# Design review: a nanobody against methylated-DNA--protein-cysteine methyltransferase

Target sequence: MKNIIPGYFYIFDTPFGLLKIEELNNEIIKIELNKPTSNRTFKLTKLLEESFKEIDEFLKGKRKKFTFKINPIGTEFQKSVWKALLNIPYGEVKTYKDIAIAIGNPKACRAVGLANNKNPIPIVIPCHRVIGSNGKLTGYAYGLSIKSHLLNLEKGAK

Starting nanobody (VHH) sequence: EVQVVESGGGLVQPGGSLRLSCAASGFTFDVVVVSIAWYRQAPGNQHERVAIIYGPSYTLYPDSVKGRFTISRDNAKNTGYLQMNSLKSEDTAVYYCARIVIDPENGERYEYWGQGTQVTVSS

Structure prediction before any mutation:
């Protein structure tokens, strides 16, 4: 028997595959690529529709900021990292060390990298804007081609 | 067996209108329709998506047809529609209906296409 838990999800077709967006308590809590199942209720809510409209605009280079509410679920350390990611401006990049310093734990670069890779709301929480200290692209859950695409898109837009 | 069938194509003068229909059959009650989309292909060109509808009313259109084309669906008839107004010669193409469905038990994605219907806009 499948247990249905509170919240909603819907699935959208994108050039990168199926994008699943999940909400709980009128906040976006998860975005996953090519994992189209969930224990939540399958329903296209107004929030899911509006969130995908903004994500679609972002992926097309027509939007720089999101307006919907998010609630990334994780440990206190993970949330501090994700909050620091949200401060990285569109079109800019930071290193894992920059983020470690920003959260007040400058020796935690490896742990920051792990938390960055565990980002539950990619694209919106801009984990793609974090790179290695040598400028190398690493650690993106959905592949380096998607990360490179997002970075190039941001460089090409004003 | 799942079948997707387009209808409503034909020859029309510039400025005219056509309504395409996309009927689907052979689905079970357990199949979840994610989206219905219309694509077109003119000779020598790539497929272009000209409309998509998610759920009951969330629609997207490229700039080339926005304001002229309207996608809709009738869940009771398991049918999607494309209303095409103010047609231009560059709208001449074969129009295909596509459906994305998900098996809710395992999350597998299935994509079904019709055979296409010709739309010709004489200049």
């Amino acid at each position: 028997m499948k247990n249905i838990i509170p919240g909603y999800f819907y699935i959208f077709d994108t050039p990168f595959g199926l994008l699943k967006i999940e909400e709980l308590n009128n906040e976006i809590i998860k975005i996953e690529l090519n994992k189209p199942t969930s224990n939540r209720t399958f329903k296209l809510t107004k929030l899911l529709e509006e969130s995908f409209k903004e994500i679609d605009e972002f992926l097309k280079g027509k939007r720089k900021k999101f307006t919907f509410k998010i609630n990334p679920i994780g440990t206190e350390f993970q949330k501090s990292v994700w909050k620091a990611l949200l401060n990285i401006p569109y079109g800019e990049v930071k290193t894992y060390k920059d983020i470690a310093i920003a959260i007040g734990n400058p020796k935690a670069c490896r742990a920051v990298g792990l938390a960055n890779n565990k980002n539950p709301i990619p694209i919106v929480i801009p984990c793609h804007r974090v790179i290695g200290s040598n400028g190398k692209l690493t650690g993106y859950a959905y592949g380096l081609s998607i990360k490179s695409h997002l970075l190039n898109l941001e460089k090409g837009a004003k | 067996e799942v079948q997707v069938v387009e209808s409503g194509g034909g020859l029309v003068q510039p400025g005219g209108s056509l309504r395409l229909s996309c009927a689907a059959s052979g689905f079970t009650f357990d199949v979840v329709v994610v989206s219905i989309a219309w694509y077109r292909q003119a000779p020598g060109n790539q497929h272009e998506r000209v409309a998509i509808i998610y759920g009951p009313s969330y629609t997207l259109y490229p700039d080339s047809v926005k304001g002229r084309f309207t996608i809709s669906r009738d869940n009771a008839k398991n049918t999607g529609y494309l209303q095409m107004n103010s047609l231009k010669s560059e709208d001449t193409a074969v129009y295909y209906c596509a459906r994305i469905v998900i098996d809710p038990e395992n999350g597998e994605r299935y994509e079904y296409w019709g055979q296409g219907t010709q739309v010709t806009v004489s200049s």

The target was methylated-DNA--protein-cysteine methyltransferase, a DNA repair protein. The starting nanobody covered a largely hydrophobic site made of the target's strand residues Tyr10, Ile11, Phe12, Asp13 and Leu18, its loop residue Phe42, and its helix residues Glu49 and Phe52. CDR1 met target Tyr10, Ile11 and Phe42, CDR2 spanned strand and helix, and CDR3 lay against target Asp13 and Leu18.

All structures and binding effects described here were computed, not measured. Residues are numbered sequentially along each chain, without an antibody numbering scheme. Each variant was made from and compared with the reference, meaning the best design up to that point.

## Variant 1: V34Y + P104Q

Binder Val34, in CDR1, packed against target Ile11 and made a backbone hydrogen bond to Tyr10. Binder Pro104, in CDR3, only grazed target Lys2. Predicted binding after V34Y + P104Q was greatly reduced, and the start remained the reference.

The variant could not be placed reliably on the target. Tyrosine may have been too bulky so near the strand, but its effect could not be separated from the loss of proline.

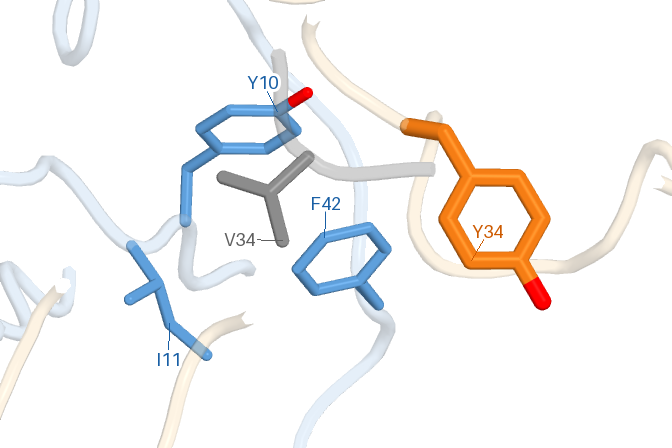
V34Y laid onto the earlier pose, with the old side chain in gray, the new one in orange, and target Tyr10, Ile11 and Phe42 in blue. Dashes in these pictures mark polar contacts in a single prediction; a bond that most other predictions lack is treated as absent in the text.

## Variant 2: Y54V

Binder Tyr54, in CDR2, rested against target Tyr10 and Phe12 and hydrogen-bonded to the backbone of Asp13. Y54V amounted to a large loss for modelled binding and was dropped.

No dependable complex emerged. Valine, short and branched, probably could not cover the aromatic surface that the ring had reached.

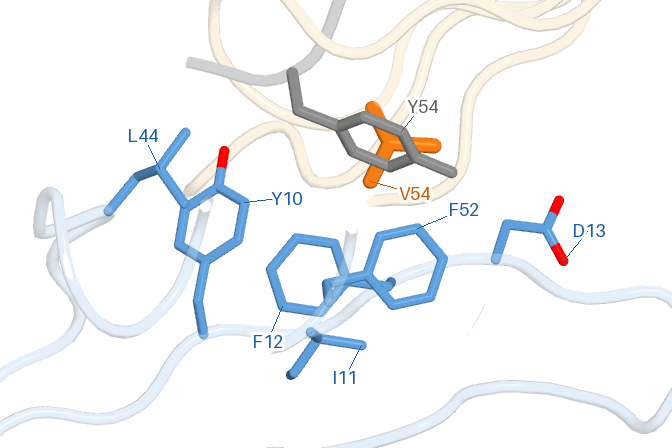
Y54V beside target Tyr10, Phe12 and Asp13.

## Variant 3: L60H + G107I

Binder Leu60, in CDR2, leaned on target Phe52, while binder Gly107, in CDR3, brushed target Pro36 and Thr37. Following L60H + G107I, the complex showed severely impaired predicted binding, and neither edit was kept.

The binder's position became uncertain. Histidine may have been too polar for its aromatic neighbour, or isoleucine may have strained a loop that relied on glycine's flexibility.

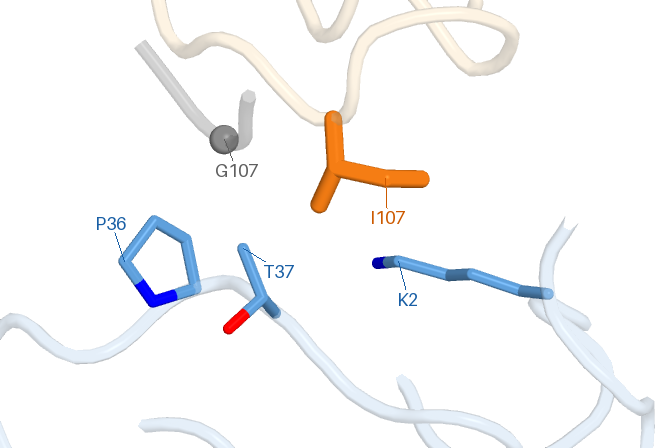
G107I near target Lys2, Pro36 and Thr37.

## Variant 4: V34W

V34W placed the largest side chain where binder Val34 had met target Tyr10 and Ile11. It made the binder bind far worse in the prediction, leaving the reference unchanged.

There was no trustworthy pose to inspect. As a single edit, it strengthened the inference from V34Y that this position had little room for a large ring.

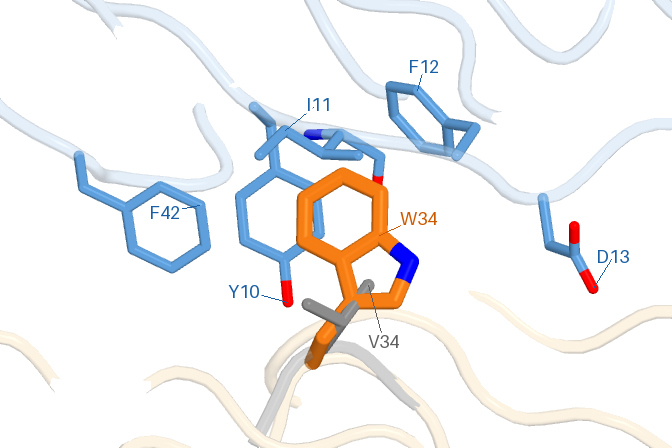
V34W laid onto the earlier pose, with target Tyr10 through Asp13 and Phe42.

## Variant 5: V32D

Binder Val32, in CDR1, made a hydrophobic contact with target Phe42, and V32D replaced it with a small, negatively charged residue. Relative to the reference, modelled binding moved sharply upward. This variant became the new reference.

Binder Asp32 made a backbone hydrogen bond to target Tyr10, while binder Val34 lost its own, and binder Val33 took over the packing against target Phe42. In CDR2, Tyr54 gained contact with target Phe52 and Leu60 with target Asp56, while Tyr58 left target Phe12. A polar residue at position 32 may have let CDR1 settle more favorably, with its neighbour supplying the hydrophobic contact.

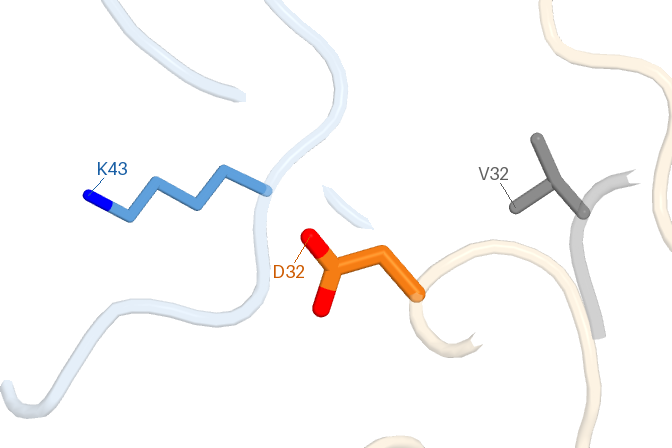
V32D near target Lys43, with the old binder laid onto the new pose.

## Variant 6: Y58F + L60V

Both edits faced the target's helix from CDR2. Binder Tyr58 lay against target Glu49 and Phe52, and binder Leu60 against target Asp56. Predicted binding after Y58F + L60V was improved, and both edits joined V32D in the reference.

Binder Phe58 kept the tyrosine's partners and added target Phe12, Leu44 and Lys53, whereas binder Val60 only skimmed target Phe52, Asp56 and Lys60. Binder Tyr61 gained a backbone hydrogen bond to target Lys60. In exchange, the binder lost the packing of Tyr54 and Ile100 against target Phe52 and Asp13, respectively, and Gly55's backbone hydrogen bond to target Tyr10. Removing the hydroxyl plausibly let the ring sit deeper among hydrophobic residues, although neither edit could be credited alone.

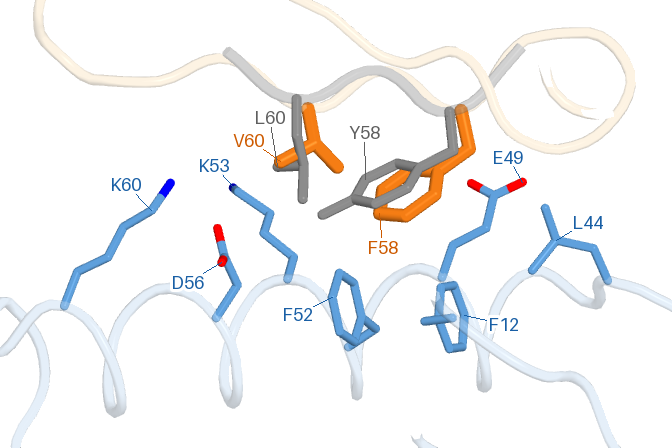
Y58F + L60V with target Phe12, Leu44, Glu49, Phe52, Lys53, Asp56 and Lys60.

## Variant 7: V60S

Binder Val60 had only light contact with target Phe52, Asp56 and Lys60. V60S, which made it smaller and polar, was a heavy loss for computed binding, so valine stayed.

Binder Ser60 hydrogen-bonded to target Asp56 and binder Gly55 regained its backbone bond to target Tyr10, but binder Phe58 lost target Leu44. The new bonds may have done little more than replace bonds to water, while valine had perhaps supported the hydrophobic packing nearby.

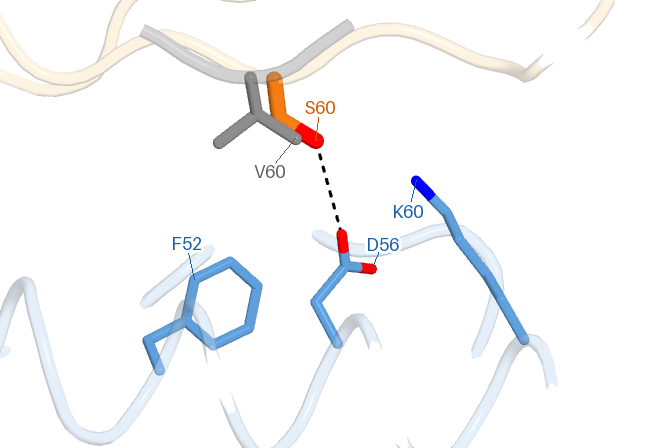
V60S beside target Phe52, Asp56 and Lys60.

## Variant 8: D32T

In the reference, binder Asp32 now touched target Phe42 as well as making its backbone hydrogen bond to Tyr10. Following D32T, the complex showed essentially unchanged predicted binding, and aspartate was retained.

Binder Thr32 made only glancing contact with those target residues. This suggested that neither the charge nor that hydrogen bond was essential, and that another small polar side chain could serve.

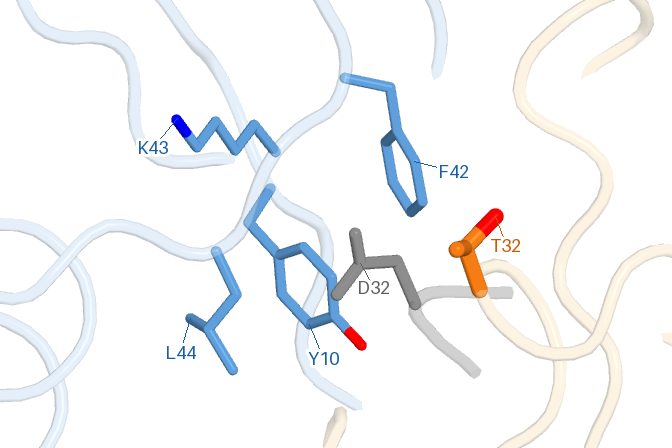
D32T with target Tyr10, Phe42, Lys43 and Leu44.

## Variant 9: D32G

D32G removed the side chain of binder Asp32, next to target Tyr10 and Phe42. The edit was predicted to make the binder bind worse and was set aside.

Binder Gly32 preserved the backbone hydrogen bond to target Tyr10, but binder Phe58 slipped away from target Leu44. The bond alone was apparently insufficient, and glycine may have left CDR1 too flexible.

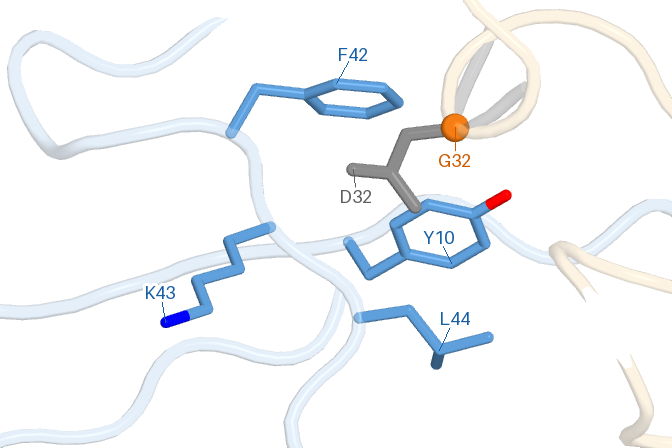
D32G with target Tyr10, Phe42, Lys43 and Leu44.

## Variant 10: P104Q

Binder Pro104 by now sat against target Phe42. After P104Q, modelled binding moved downward from the reference, which kept its proline.

Binder Gln104 still packed against target Phe42, so the contacts did not explain the drop. Proline's constrained backbone may have helped hold CDR3 in shape.

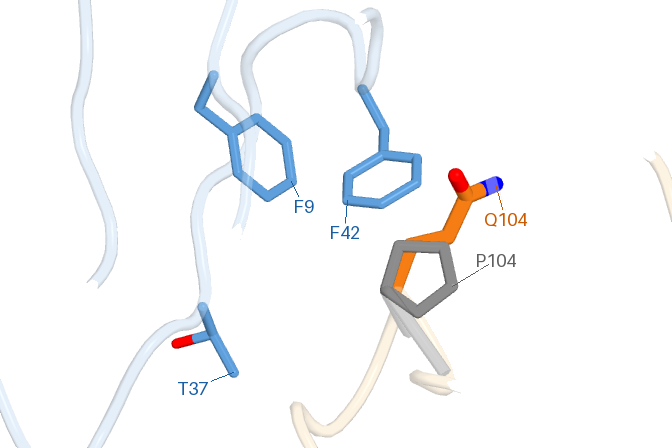
P104Q near target Phe9, Thr37 and Phe42.

## Variant 11: I100T

Binder Ile100, in CDR3, scarcely reached target Asp13. Predicted binding after I100T was strongly reduced, and the edit was discarded.

Binder Thr100 made the same marginal contact, but the binder's framework residue Arg49 lost both its salt bridge with target Asp13 and its hydrogen bond to that residue's backbone. Isoleucine's hydrophobic bulk probably mattered indirectly, by maintaining the geometry of this charged pair.

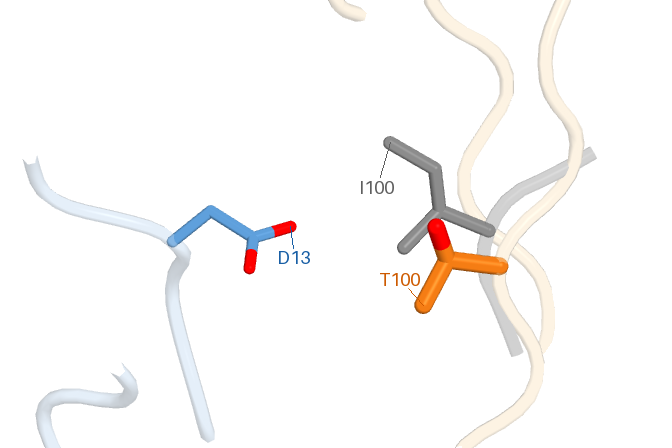
I100T beside target Asp13.

## Variant 12: F58Y + P104E

Binder Phe58 nestled among target Phe12, Leu44, Glu49, Phe52 and Lys53, and binder Pro104 met target Phe42. F58Y + P104E was a major loss for expected binding, and the reference stood.

No reliable binding geometry was found. Both edits brought polar groups to hydrophobic contacts, where shedding water is costly, and either could have been responsible.

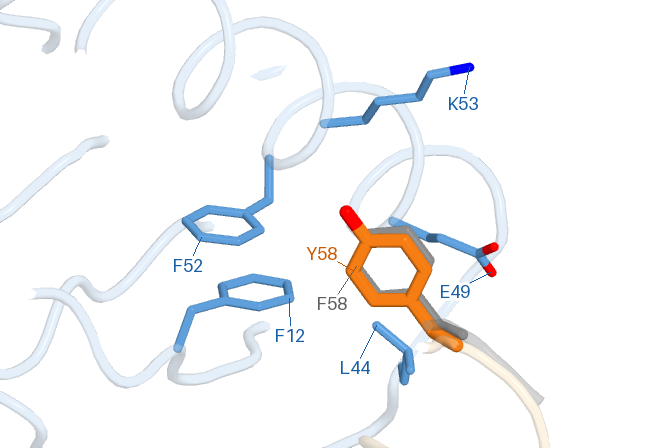
F58Y among target Phe12, Leu44, Glu49, Phe52 and Lys53.

## Variant 13: Y54F

Y54F removed the hydroxyl from binder Tyr54, which contacted target Tyr10 and Phe12 and hydrogen-bonded to the Asp13 backbone. Following the edit, the complex showed about the same computed binding, and tyrosine stayed.

Binder Phe54 lacked the hydrogen bond but packed against target Tyr10, Phe12 and Asp13, and binder Ile100 also closed up to target Asp13. Read alongside Y54V, this pointed to the ring as the important feature.

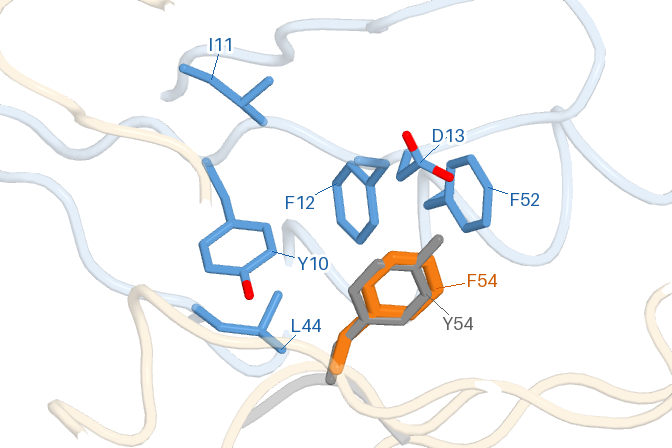
Y54F beside target Tyr10, Phe12 and Asp13.

## Variant 14: P104E + G107Y

In the binder's CDR3, Pro104 rested on target Phe42 and Gly107 lay just within reach of target Leu18 and Thr37. P104E + G107Y made the binder bind much worse in the model, and neither edit was carried forward.

The complex was too uncertain for its contacts to be read. Proline and glycine both shape turns, so replacing them together may have distorted the loop.

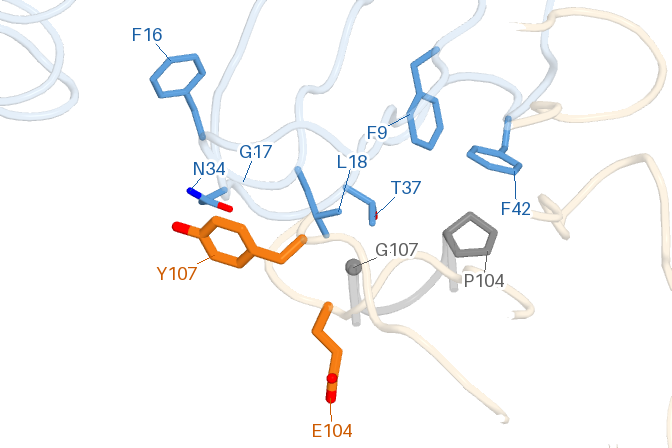
P104E + G107Y laid onto the earlier pose, near target Phe9, Leu18, Thr37 and Phe42.

## Variant 15: D32I + F58Y

Binder Asp32 engaged target Tyr10 and Phe42, while binder Phe58 bridged target Phe12, Leu44 and the helix. After D32I + F58Y, modelled binding moved steeply downward, and the reference was kept.

Binder Ile32 touched target Phe42 without bonding to Tyr10, and binder Tyr58 lacked the contacts with target Leu44 and Lys53. Much as at the start, binder Val34 engaged target Tyr10 and Ile11, and binder Val33 was off target Phe42. Binder Tyr54 gained packing against target Asp13, but binder Arg49 and Tyr61 lost their hydrogen bonds to target Asp13 and Lys60, respectively. Together, the edits seemed to reverse the earlier rearrangements.

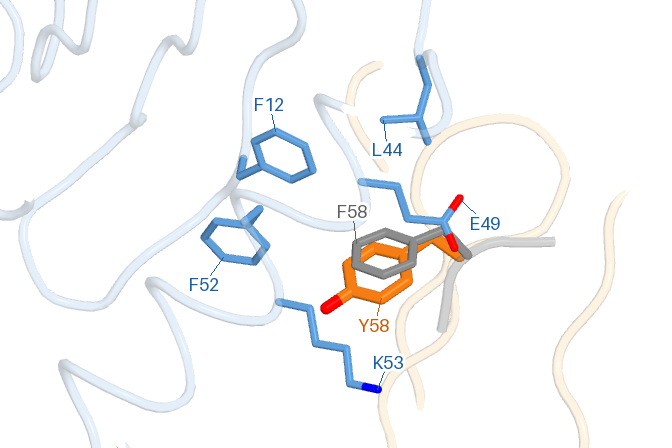
F58Y with target Phe12, Leu44, Glu49, Phe52 and Lys53.

## Variant 16: D32M + Y54L

Aliphatic side chains replaced binder Asp32, at target Tyr10 and Phe42, and binder Tyr54, at target Tyr10, Phe12 and Asp13. Predicted binding after D32M + Y54L was greatly reduced, and both edits were dropped.

The binder shifted on the target. Its Met32 reached target Phe9, Ile11 and Phe42, and its Leu54 kept target Tyr10 and Phe12 without the bond to Asp13. Binder Val33 lost target Phe42, and binder Arg49 lost its salt bridge and hydrogen bond with target Asp13. The added hydrophobic contact apparently could not offset these losses, though which edit caused them remained unresolved.

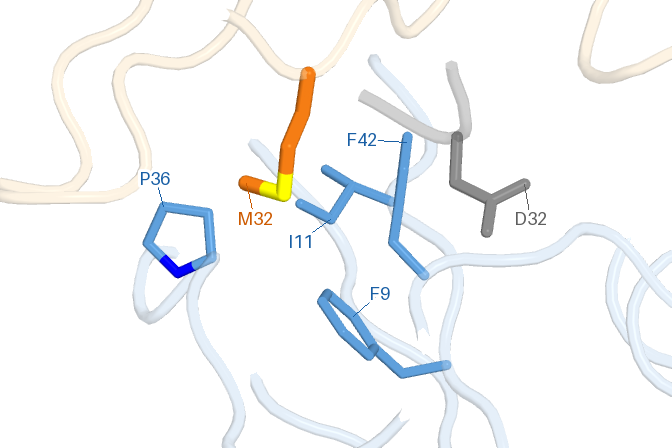
D32M near target Phe9, Ile11, Pro36 and Phe42, with the old binder laid onto the new pose.

## Variant 17: E105R

Binder Glu105, in CDR3, lightly touched target Lys2 and Thr37. The charge reversal E105R made no appreciable difference to predicted binding and was not adopted.

Binder Arg105 merely brushed target Thr37. The position probably faced mostly solvent, where either charge could be accommodated.

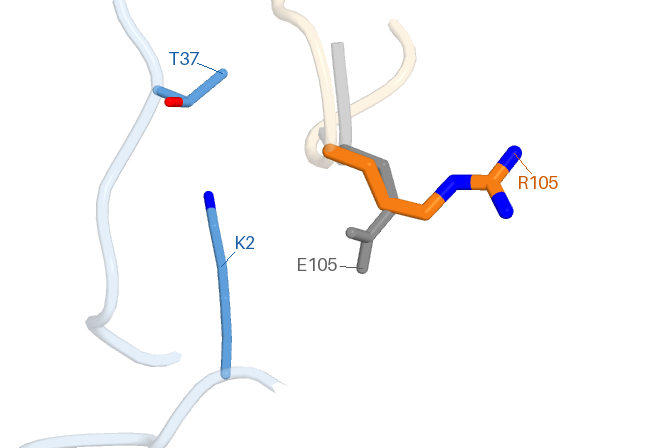
E105R near target Lys2 and Thr37.

## The design carrying V32D + Y58F + L60V

The best design overall was variant 6, with this sequence: EVQVVESGGGLVQPGGSLRLSCAASGFTFDVDVVSIAWYRQAPGNQHERVAIIYGPSFTVYPDSVKGRFTISRDNAKNTGYLQMNSLKSEDTAVYYCARIVIDPENGERYEYWGQGTQVTVSS

It was predicted to bind far better than the start, and its interface was modelled with confidence. Beyond the contacts already described, binder Asp63 formed a salt bridge with target Lys62, and binder Ile102 covered target Ile11 and Leu18. Binder Arg109 lay against target Leu18 and Asp13, forming a salt bridge with the latter.

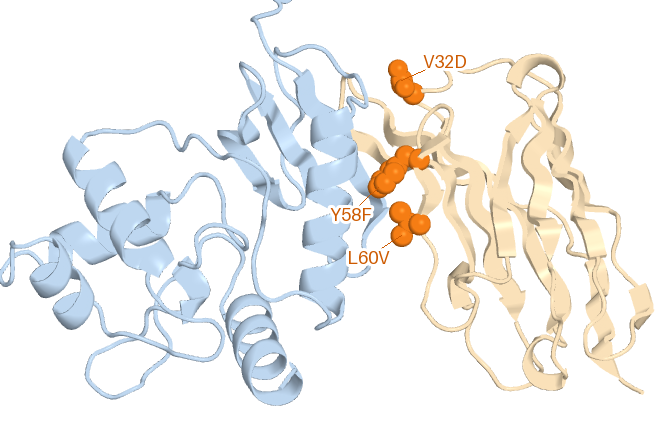
The whole final complex, with the target in pale blue, the binder in pale orange and the side chains of V32D + Y58F + L60V as orange spheres.

## What this target wants from a binder

The predictions favored aromatic rings in CDR2 over the target's hydrophobic patch. Binder position 54 accepted tyrosine or phenylalanine against target Tyr10 and Phe12. Phenylalanine at binder position 58, paired with valine at 60, suited the space between strand and helix, although position 58 was never edited alone. Around this core, the favored design held target Asp13 with binder Arg49 and Arg109, apparently supported by Ile100, and covered target Phe42 with binder Asp32, Val33 and Pro104. Binder position 32 did best with a small polar residue, aspartate or threonine, while 105 tolerated either charge.

On the binder, the predictions disfavored a large ring at 34, valine at 54, serine at 60, threonine at 100, glycine at 32 and the replacements tried for Pro104. Hydrophobic substitutes for Asp32 and bulky ones for Gly107 also fared poorly, though only paired edits tested them. Light contact did not mean that a position was free to change: polar replacements for Val60 and Ile100 each cost a great deal of predicted binding, and each came with the loss of contacts made by another residue.